The binding site on this SirA family protein from Pseudomonadota poses a problem of mixed chemistry. Arginines and acidic side chains lie among leucines, a methionine and a tyrosine, on a surface built from helix, strand and loop. An antibody Fv has to cover the nonpolar groups while compensating any charged or polar group that it takes away from water.

Target sequence: MAEYTLDARRLLCPLPVIRVQTRVAELMPGDTLRVHCTDPGALLDIPAWCRVHGHRVLESHQDAGEVSLVILIQTNEATTR

Starting Fv: VH: QVQLVESGGGLVQPGGSLRLSCAASGLTIRGSGMNWVRQAPGKGLEWVSVIYPNGRINYADSVKGRFTISRHNSKNTLYLEMNSLRPEDTAVYYCARGSLDLDDGMDVWGQGTTVTVSS VL: DIQLTQSPSSLSASVGDRVTITCQASQDIYIELNWYQQKPGKAPKLLIYDADNLATGVPSRFSASGSGTDFTFTISSLQPEDIATYYCQHYSSGGGTVVTFGGGTKVEIK

The two are predicted to dock like this:
């Protein structure tokens, strides 16, 4: 299983969550995605999206004006309802 | 040392078929978005197709239905099967790794293989 | 679909000159734009990703900026080895992947 990084710094809501959604749709269950953001709204939006779609947030940190999250991909993404 | 090497180009008549290969070393093609990009003589770059780690595929409209991208992960090789070839498919064909960490920026390219479609 | 228009289509400049190339998108693409260099007879090379980030190993004389529809690529001091065609490239982040290249800008030295 592979580990990937997504740079969503300087993106404002809702763009970080949209980039996460697009990238997750390209990866496999068991892969991890590390997401870097600067919009603190990402700490709310990305975990909420993960809960709805069956993915797990393994880590989240906020430091020096940056936010990072690690997502464990647990399902193949289907069309969102 | 990271390298992509294309092969399989050649001269083919209109309506013919050709299969391109791209052998990778120093990188694992399964872990990246792998692309074909072509360049007609004297023209700009034209994206052709991509395959992602989970097997999702997309094609440019100009080749959809005629070209098939695939890969063999244990051989670490990307393929492009081209059918119903037309003179406008004449180009140098590059394979390129779309780095998922660089938002699909194509950071590794092969040297290209030339396909010529003419009678 | 997104169309990219590069300007100029070609230019000539002297060693040491500042060179500026523009890329205009047909609709707002925020920062979803990359820049490539293709030297004569060679494969393209990624220089800039996400509008303004230098790829690893790219000399600091290369830079880029922009967001929305208007993007700029700059060589601060043109060198002989910078003779190339430069392409902007859009990728999509909000749906199925579609990749578009600009028409290219050929840079030559006088």

HC and LC mark the antibody's heavy and light chains, each numbered sequentially. All structures and binding effects described here are computed predictions, with no experimental measurement behind them. Each variant is built on and compared with the baseline, the best design up to that point.

## Variant 1: HC 52

HC Tyr52Phe removes a hydroxyl from CDR-H2. The starting Fv cannot be placed reliably on the target, so none of its contacts are known. With this mutation, the Fv is predicted to grip about as tightly as the baseline. Its placement is still uncertain, and the tyrosine stays.

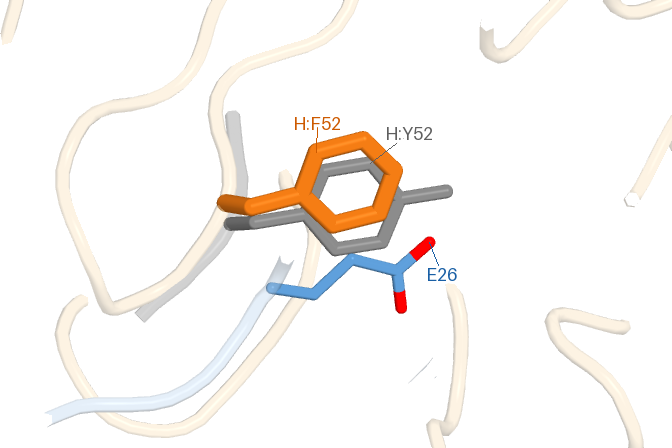
HC Tyr52Phe is shown with the old side chain in gray, the new one in orange and target Glu26 in blue. Here and below, any dashes link polar atoms that lie close in one sampled model; the text counts only contacts that most of the models share.

## Variant 2: HC 100

HC Leu100Trp puts a large indole in CDR-H3, replacing a leucine whose partners are undefined. In the modelled complex, this variant binds less favorably than the baseline and is dropped. The ring may be too bulky, but there is no dependable structure to confirm that.

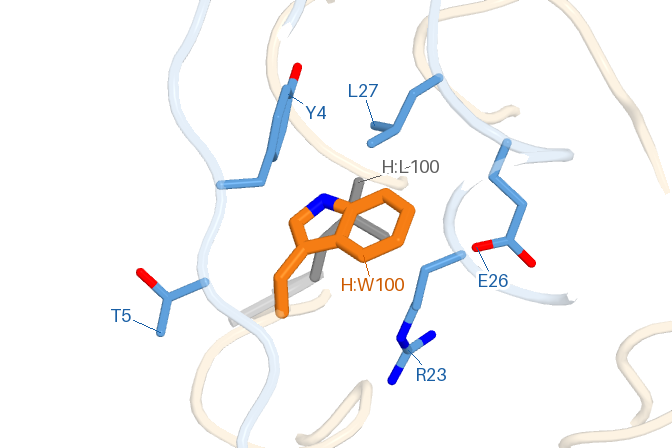
HC Leu100Trp is shown with target Tyr4, Thr5, Arg23, Glu26 and Leu27.

## Variant 3: HC 52

HC Tyr52Lys exchanges the CDR-H2 ring for a flexible cation. Predicted binding is much like the baseline's. The lysine can be placed, lying against target Glu26 and forming a salt bridge with it, but it is not kept. An ion pair may do little more than repay the cost of desolvating its charges and losing the ring.

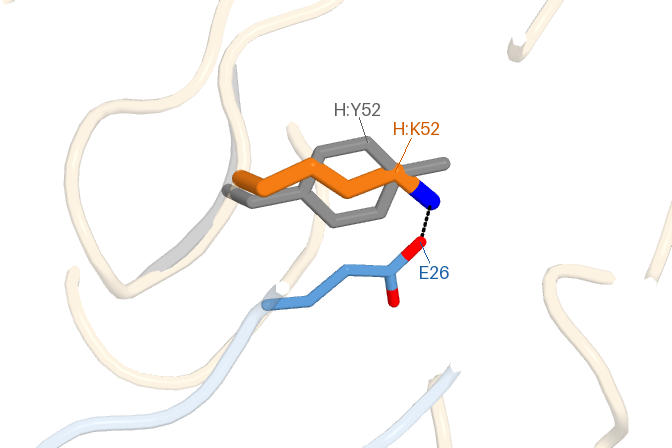
HC Tyr52Lys is shown with target Glu26.

## Variant 4: HC 52

HC Tyr52Asp replaces the same tyrosine with a short acid. The model says this weakens the interface, so the baseline stands. The pose is unresolved, although repulsion from target Glu26 would fit the tolerance of phenylalanine and lysine here.

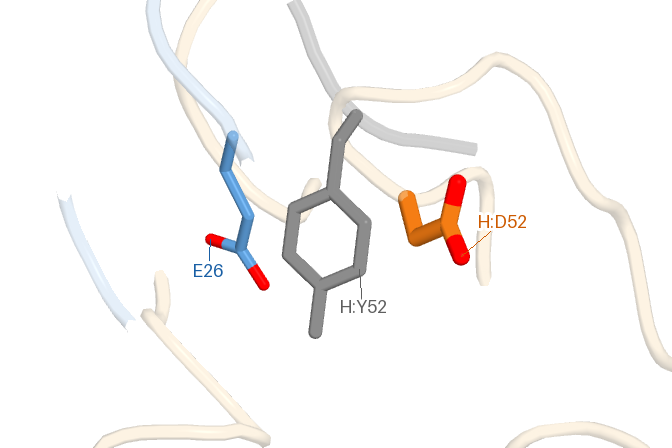
HC Tyr52Asp is shown with target Glu26.

## Variant 5: HC 52 and 104, LC 50

HC Tyr52Met/Asp104Glu with LC Asp50Gly replaces the CDR-H2 ring, lengthens a CDR-H3 acid and removes a CDR-L2 acid. The variant shows poorer predicted binding and is set aside. With no trustworthy contacts before or after, the loss cannot be traced to one mutation.

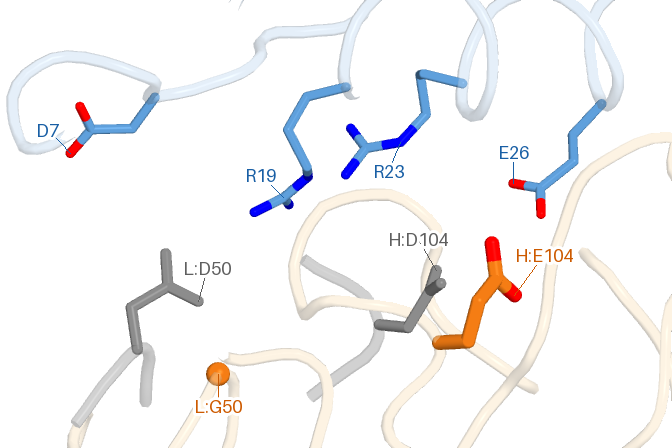
HC Asp104Glu and LC Asp50Gly are shown with target Asp7, Arg19, Arg23 and Glu26.

## Variant 6: HC 31 and 100, LC 31

HC Gly31Leu/Leu100Ser with LC Ile31Glu adds a nonpolar side chain to CDR-H1 and makes CDR-H3 and CDR-L1 more polar. Once these are made, the Fv is expected to hold the target about as tightly as the baseline. Its position remains unclear, and the individual effects could be small or could cancel. None is retained.

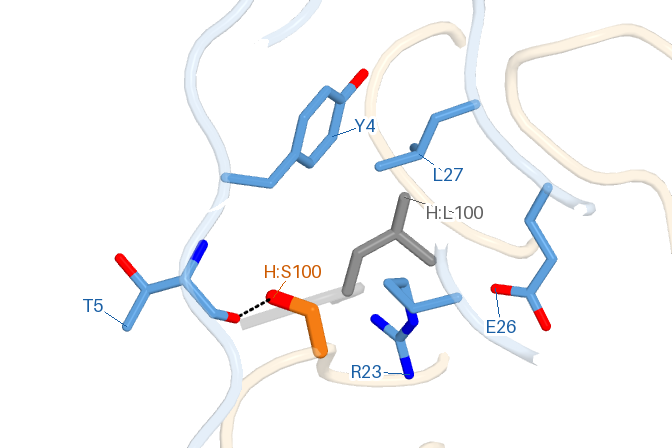
HC Leu100Ser is shown with target Tyr4, Thr5, Arg23, Glu26 and Leu27.

## Variant 7: HC 104

HC Asp104Met replaces a CDR-H3 carboxylate, whose partners are still unknown, with a nonpolar chain. The computed complex is less favorable than the baseline's, and the aspartate stays. No reliable contacts explain this, though both variants that replace it fare worse, which suggests that a short acid suits the position.

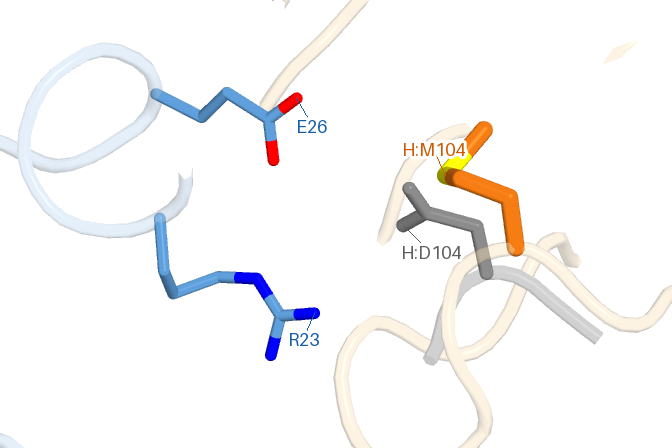
HC Asp104Met is shown with target Arg23 and Glu26.

## Variant 8: HC 56 and 58, LC 93

HC Arg56Lys/Asn58Asp in CDR-H2 comes with LC Ser93Ile in CDR-L3, all at positions without established contacts. For this combination the prediction is tighter binding, and it becomes the baseline.

The Fv now has a definable pose. LC Ile93 rests against target Arg19, and its backbone hydrogen-bonds to target Thr22. HC Lys56 only grazes target Ala25 and Glu26, while HC Asp58 has no lasting partner. Packing against the helix is a plausible source of the gain, since arginine offers a nonpolar stem as well as a charge, but no mutation is isolated.

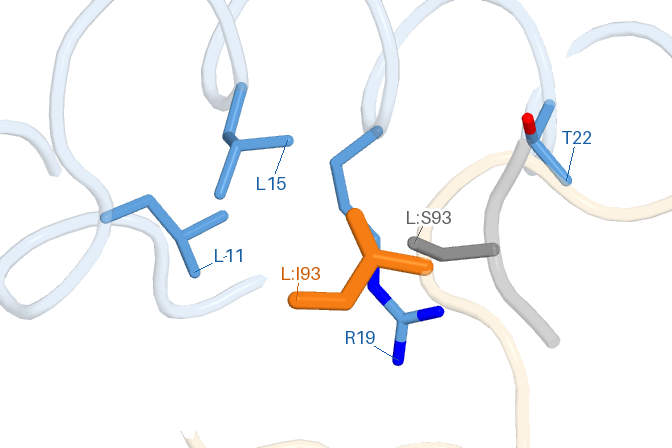
LC Ser93Ile is shown with target Leu11, Leu15, Arg19 and Thr22.

## Variant 9: HC 103, LC 30, 93 and 94

This variant combines HC Asp103Gln with LC Tyr30His/Ile93Phe/Gly94Leu. In the baseline, HC Asp103 in CDR-H3 forms a salt bridge with target Arg19. LC Tyr30 in CDR-L1 hydrogen-bonds to the backbone of target Arg10 and lies against target Leu11 and Leu15. LC Ile93 meets target Arg19 and Thr22, and LC Gly94 skims target Ile18 and Thr22.

The model finds a stronger interface, and all four mutations are carried forward. LC Phe93 keeps the backbone hydrogen bond and spreads over target Leu6, Arg19, Thr22 and Arg23, while LC Leu94 covers target Ile18. HC Gln103 gives up the salt bridge and lies against target Asp7, which LC Asp50 now also approaches despite their like charge. LC His30 retains only target Leu15. Broader CDR-L3 packing may outweigh the polar losses.

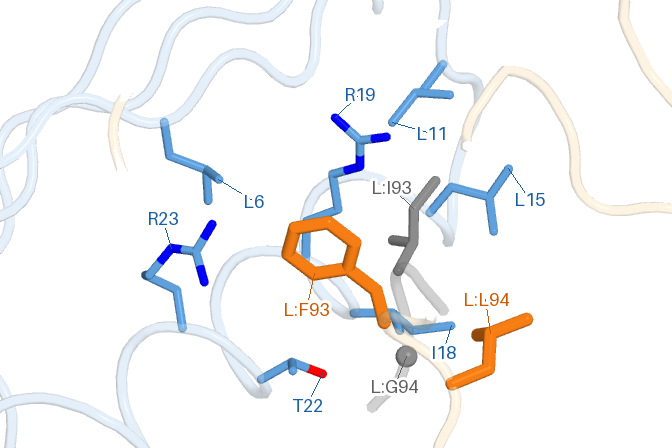
LC Ile93Phe/Gly94Leu is shown with target residues including Leu6, Ile18, Arg19, Thr22 and Arg23.

## Variant 10: HC 101

HC Asp101Gly deletes a CDR-H3 side chain that hydrogen-bonds to the backbone of target Thr5. The variant shows far poorer predicted binding and is rejected. Glycine makes no persistent contact. The carboxylate probably anchors the loop to the target strand, and glycine's flexibility may add to the cost of losing it.

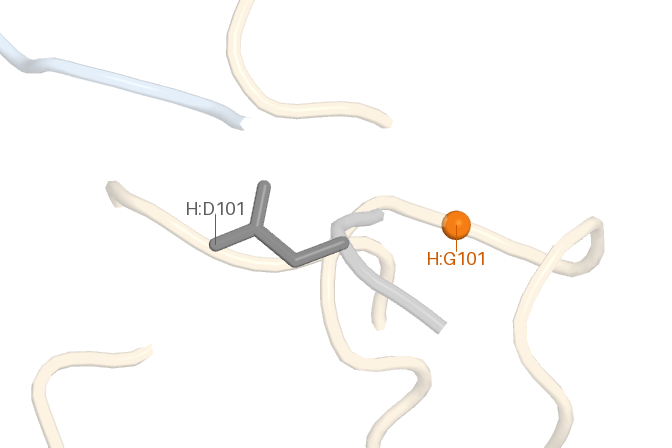
HC Asp101Gly is shown with the old binder laid onto the new pose and no target residue close enough to draw.

## Variant 11: HC 56 and 100, LC 30

HC Lys56Arg/Leu100Gln is paired with LC His30Ile. Beforehand, HC Lys56 brushes target Ala25 and Glu26, and LC His30 rests on target Leu15. HC Leu100 packs against target Tyr4 and Arg23, with its backbone hydrogen-bonded to that arginine. Once mutated, the Fv is predicted to grip far more loosely, so the baseline stands.

HC Gln100 keeps the tyrosine contact and the hydrogen bond but loses the packing against target Arg23. HC Arg56 remains marginal, and LC Ile30 still meets target Leu15. Elsewhere, HC Gln103 gains contact with target Arg19, LC Phe93 leaves target Leu6, and the bond from HC Asp101 to target Thr5 disappears. That last loss echoes variant 10 and may explain much of the damage, whichever mutation causes it.

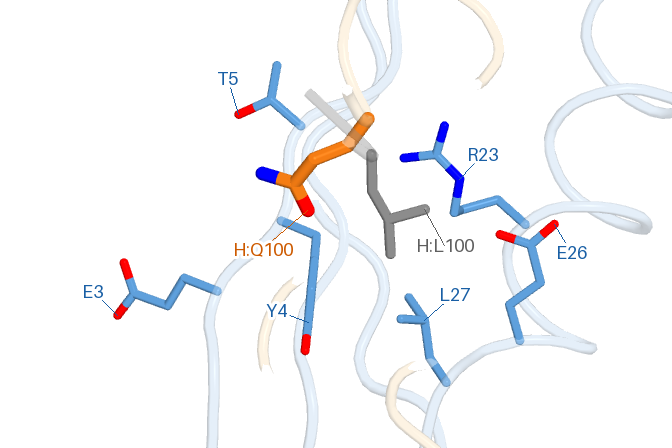
HC Leu100Gln is shown with target Glu3, Tyr4, Thr5, Arg23, Glu26 and Leu27.

## Variant 12: HC 31, LC 32 and 96

HC Gly31Arg accompanies LC Glu32Asp/Gly96Ser. The backbone of HC Gly31 hydrogen-bonds to target Tyr4, LC Glu32 in CDR-L1 hardly reaches target Arg19, and LC Gly96 in CDR-L3 has no regular partner. In the modelled complex, the variant binds more favorably and becomes the baseline.

HC Arg31 preserves the backbone bond, adds a bond to the main chain of target Met1 and packs against target Ala2. LC Asp32 forms a salt bridge with target Arg19. LC Ser96 stays unengaged, and LC Leu94 loses target Ile18. Either the new arginine or the new ion pair could account for the gain.

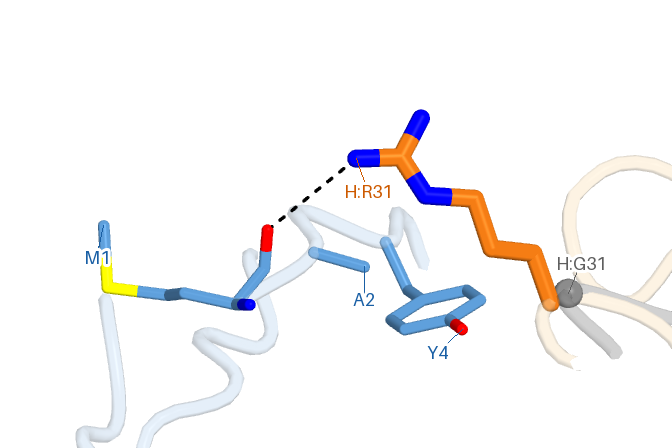
HC Gly31Arg is shown with target Met1, Ala2 and Tyr4.

## Variant 13: HC 101

HC Asp101Thr puts a branched alcohol in place of the acid bonded to the backbone of target Thr5. Here the prediction is looser binding, and the mutation is dropped. Threonine makes only glancing contact with that residue, and new packing between LC His30 and target Leu11 does not compensate. Together with the glycine result, this suggests that the position needs aspartate's geometry and strength as a hydrogen-bond acceptor.

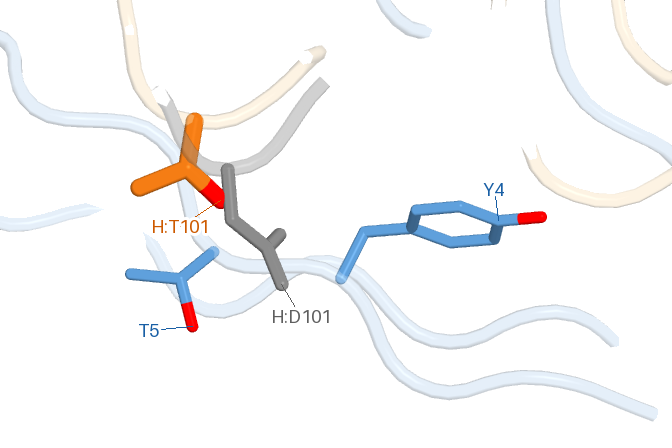
HC Asp101Thr is shown with target Tyr4 and Thr5.

## Variant 14: LC 95

LC Gly95Ser adds a small polar side chain where CDR-L3 lightly touches target Thr22. The model leaves the interface about as strong as before. Serine finds no steady partner, consistent with a peripheral position, and glycine is retained.

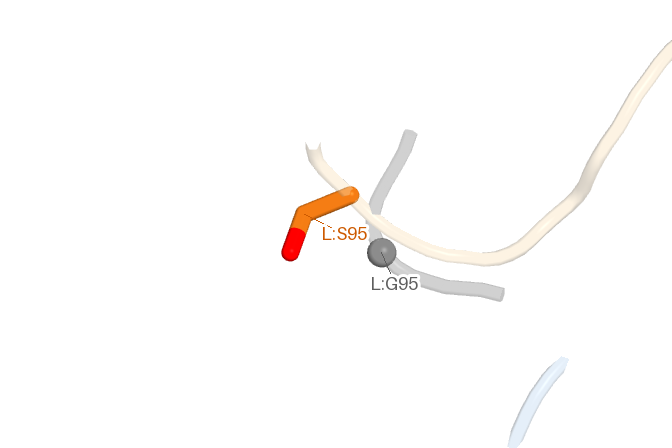
LC Gly95Ser is shown with no target residue close enough to draw.

## Variant 15: HC 31, 52 and 53, LC 32

HC Arg31Lys/Tyr52Phe/Pro53Phe is combined with LC Asp32His. HC Arg31 engages target Met1, Ala2 and Tyr4, while HC Tyr52 and HC Pro53 lie against target Glu26 and Leu27, respectively. LC Asp32 pairs with target Arg19.

The variant shows much poorer computed binding and is discarded. It can no longer be placed reliably. HC Tyr52Phe alone is neutral in the starting background, so suspicion falls on the others, particularly replacing a rigid proline with a bulky ring and removing the acid from a salt bridge.

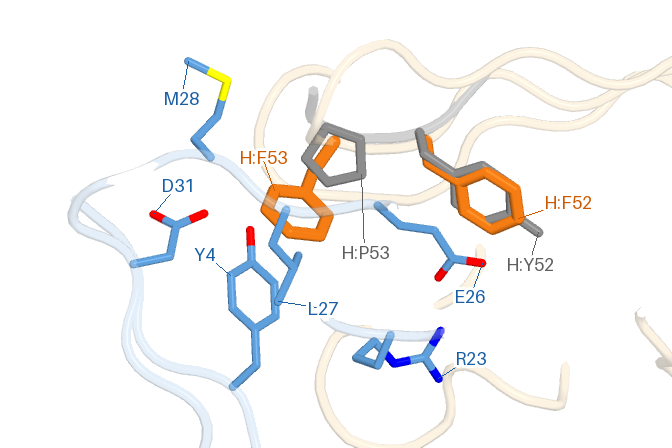
HC Tyr52Phe/Pro53Phe is laid onto the earlier design's pose, with target Tyr4, Arg23, Glu26, Leu27, Met28 and Asp31.

## Variant 16: LC 30, 31, 32 and 93

LC His30Tyr/Ile31Leu/Asp32Glu/Phe93Ser changes three CDR-L1 residues that meet target Leu15, Leu11 and Arg19, respectively, along with the CDR-L3 ring spanning target Leu6, Arg19, Thr22 and Arg23. With these in place, the Fv is expected to grip about as tightly as the baseline, which is kept.

LC Tyr30 and LC Glu32 preserve their predecessors' contacts, and LC Leu31 adds target Arg10. LC Ser93 covers less surface, but packs against and hydrogen-bonds to target Arg19 and keeps the backbone bond to target Thr22. LC Leu94 regains target Ile18, and the LC Gly95 backbone also bonds to target Thr22. These additions may offset the missing ring.

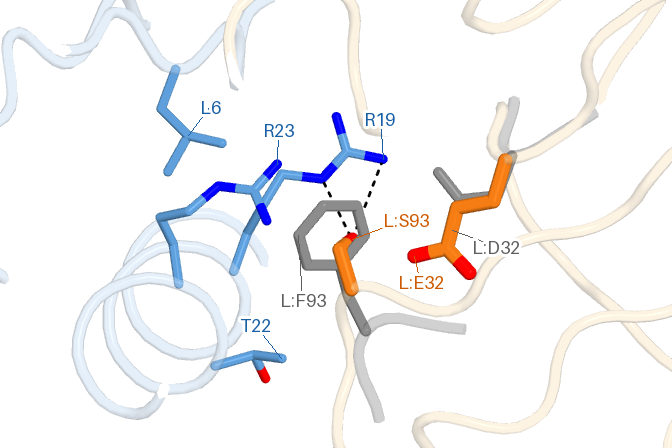
LC Asp32Glu/Phe93Ser is shown with target Leu6, Arg19, Thr22 and Arg23.

## Variant 17: HC 105

HC Gly105Ala adds a methyl group at a CDR-H3 position with no sustained target contact. The computed complex is more favorable than the baseline's, and the mutation is adopted. Alanine does not engage the target either, but HC Lys56 now forms a salt bridge with target Glu26, and LC Ile31 packs against target Arg10. The benefit appears indirect, perhaps because alanine restricts the loop's conformations.

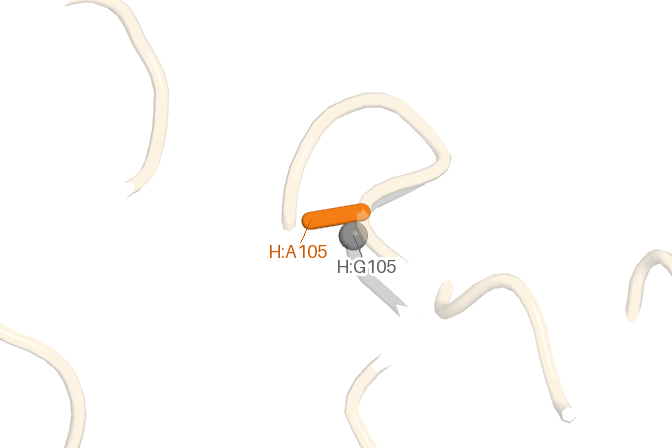
HC Gly105Ala is shown with no target residue near enough to draw.

## Variant 18: HC 32

HC Ser32Asp places an acid in CDR-H1, where serine has no stable target partner. The prediction for this mutation is tighter binding, and it is carried forward. Aspartate also stays out of steady contact, but neighboring HC Arg31 leaves target Ala2, packs against target Tyr4 and hydrogen-bonds to the backbone of target Glu3. The acid may help orient the arginine toward the strand.

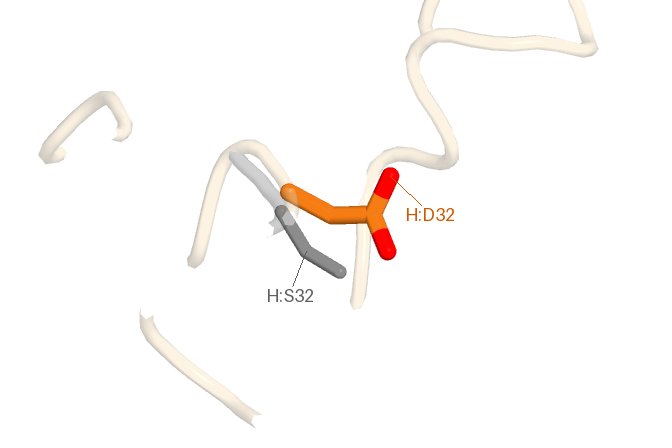
HC Ser32Asp is shown with no target residue near enough to draw.

## The resulting design

Variant 18 is the best design overall, with a confidently modelled interface and far better predicted binding than the start. It carries HC Gly31Arg/Ser32Asp/Arg56Lys/Asn58Asp/Asp103Gln/Gly105Ala and LC Tyr30His/Glu32Asp/Ser93Phe/Gly94Leu/Gly96Ser.

Final Fv: VH: QVQLVESGGGLVQPGGSLRLSCAASGLTIRRDGMNWVRQAPGKGLEWVSVIYPNGKIDYADSVKGRFTISRHNSKNTLYLEMNSLRPEDTAVYYCARGSLDLQDAMDVWGQGTTVTVSS VL: DIQLTQSPSSLSASVGDRVTITCQASQDIHIDLNWYQQKPGKAPKLLIYDADNLATGVPSRFSASGSGTDFTFTISSLQPEDIATYYCQHYSFLGSTVVTFGGGTKVEIK

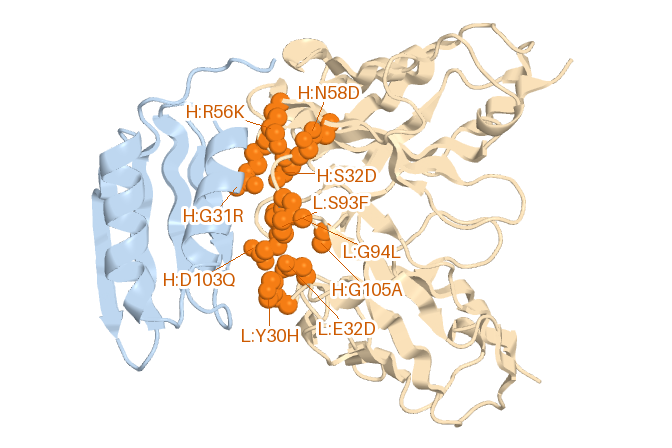
The whole final complex is shown with the target in pale blue, the binder in pale orange and side chains that differ from the start as orange spheres.

## What this target wants

The predictions favor side chains that hydrogen-bond to the backbone of the target's N-terminal strand. HC Asp101, bonded to target Thr5, has the strongest support, since both single replacements lower predicted binding. HC Arg31 and HC Gln103 flank it, bonding to target Glu3 and Asp7. Farther along the target, HC Asn54 bonds to the backbone from Ala25 to Leu27, though it is never varied.

They also favor opposite charges facing the target's helix and nearby loop. HC Asp104 pairs with target Arg23, LC Asp32 with target Arg19, LC Asp52 with target Arg10, and HC Lys56 with target Glu26. Two like-charge approaches remain, HC Asp104 near target Glu26 and LC Asp50 near target Asp7, but both acids also make polar bonds, and no variant supports removing them.

Nonpolar packing is favored around those pairs: HC Leu100 on target Tyr4 and Arg23, HC Tyr52 and HC Pro53 on target Glu26 and Leu27, and LC Phe93 on target Arg19 and Thr22. LC His30 and LC Ile31 cover target Leu15 and Arg10. The light chain has some latitude, since a combination containing LC Ser93 is predicted to do about as well. Away from direct contact, HC Ala105 and HC Asp32 each improve computed binding, probably by shaping their loops.

The predictions argue against replacing HC Asp101 or HC Asp104, placing an acid at HC 52, or putting tryptophan at HC 100. Glutamine at HC 100, phenylalanine at HC 53 and histidine at LC 32 also warrant caution, although each is seen only alongside other mutations.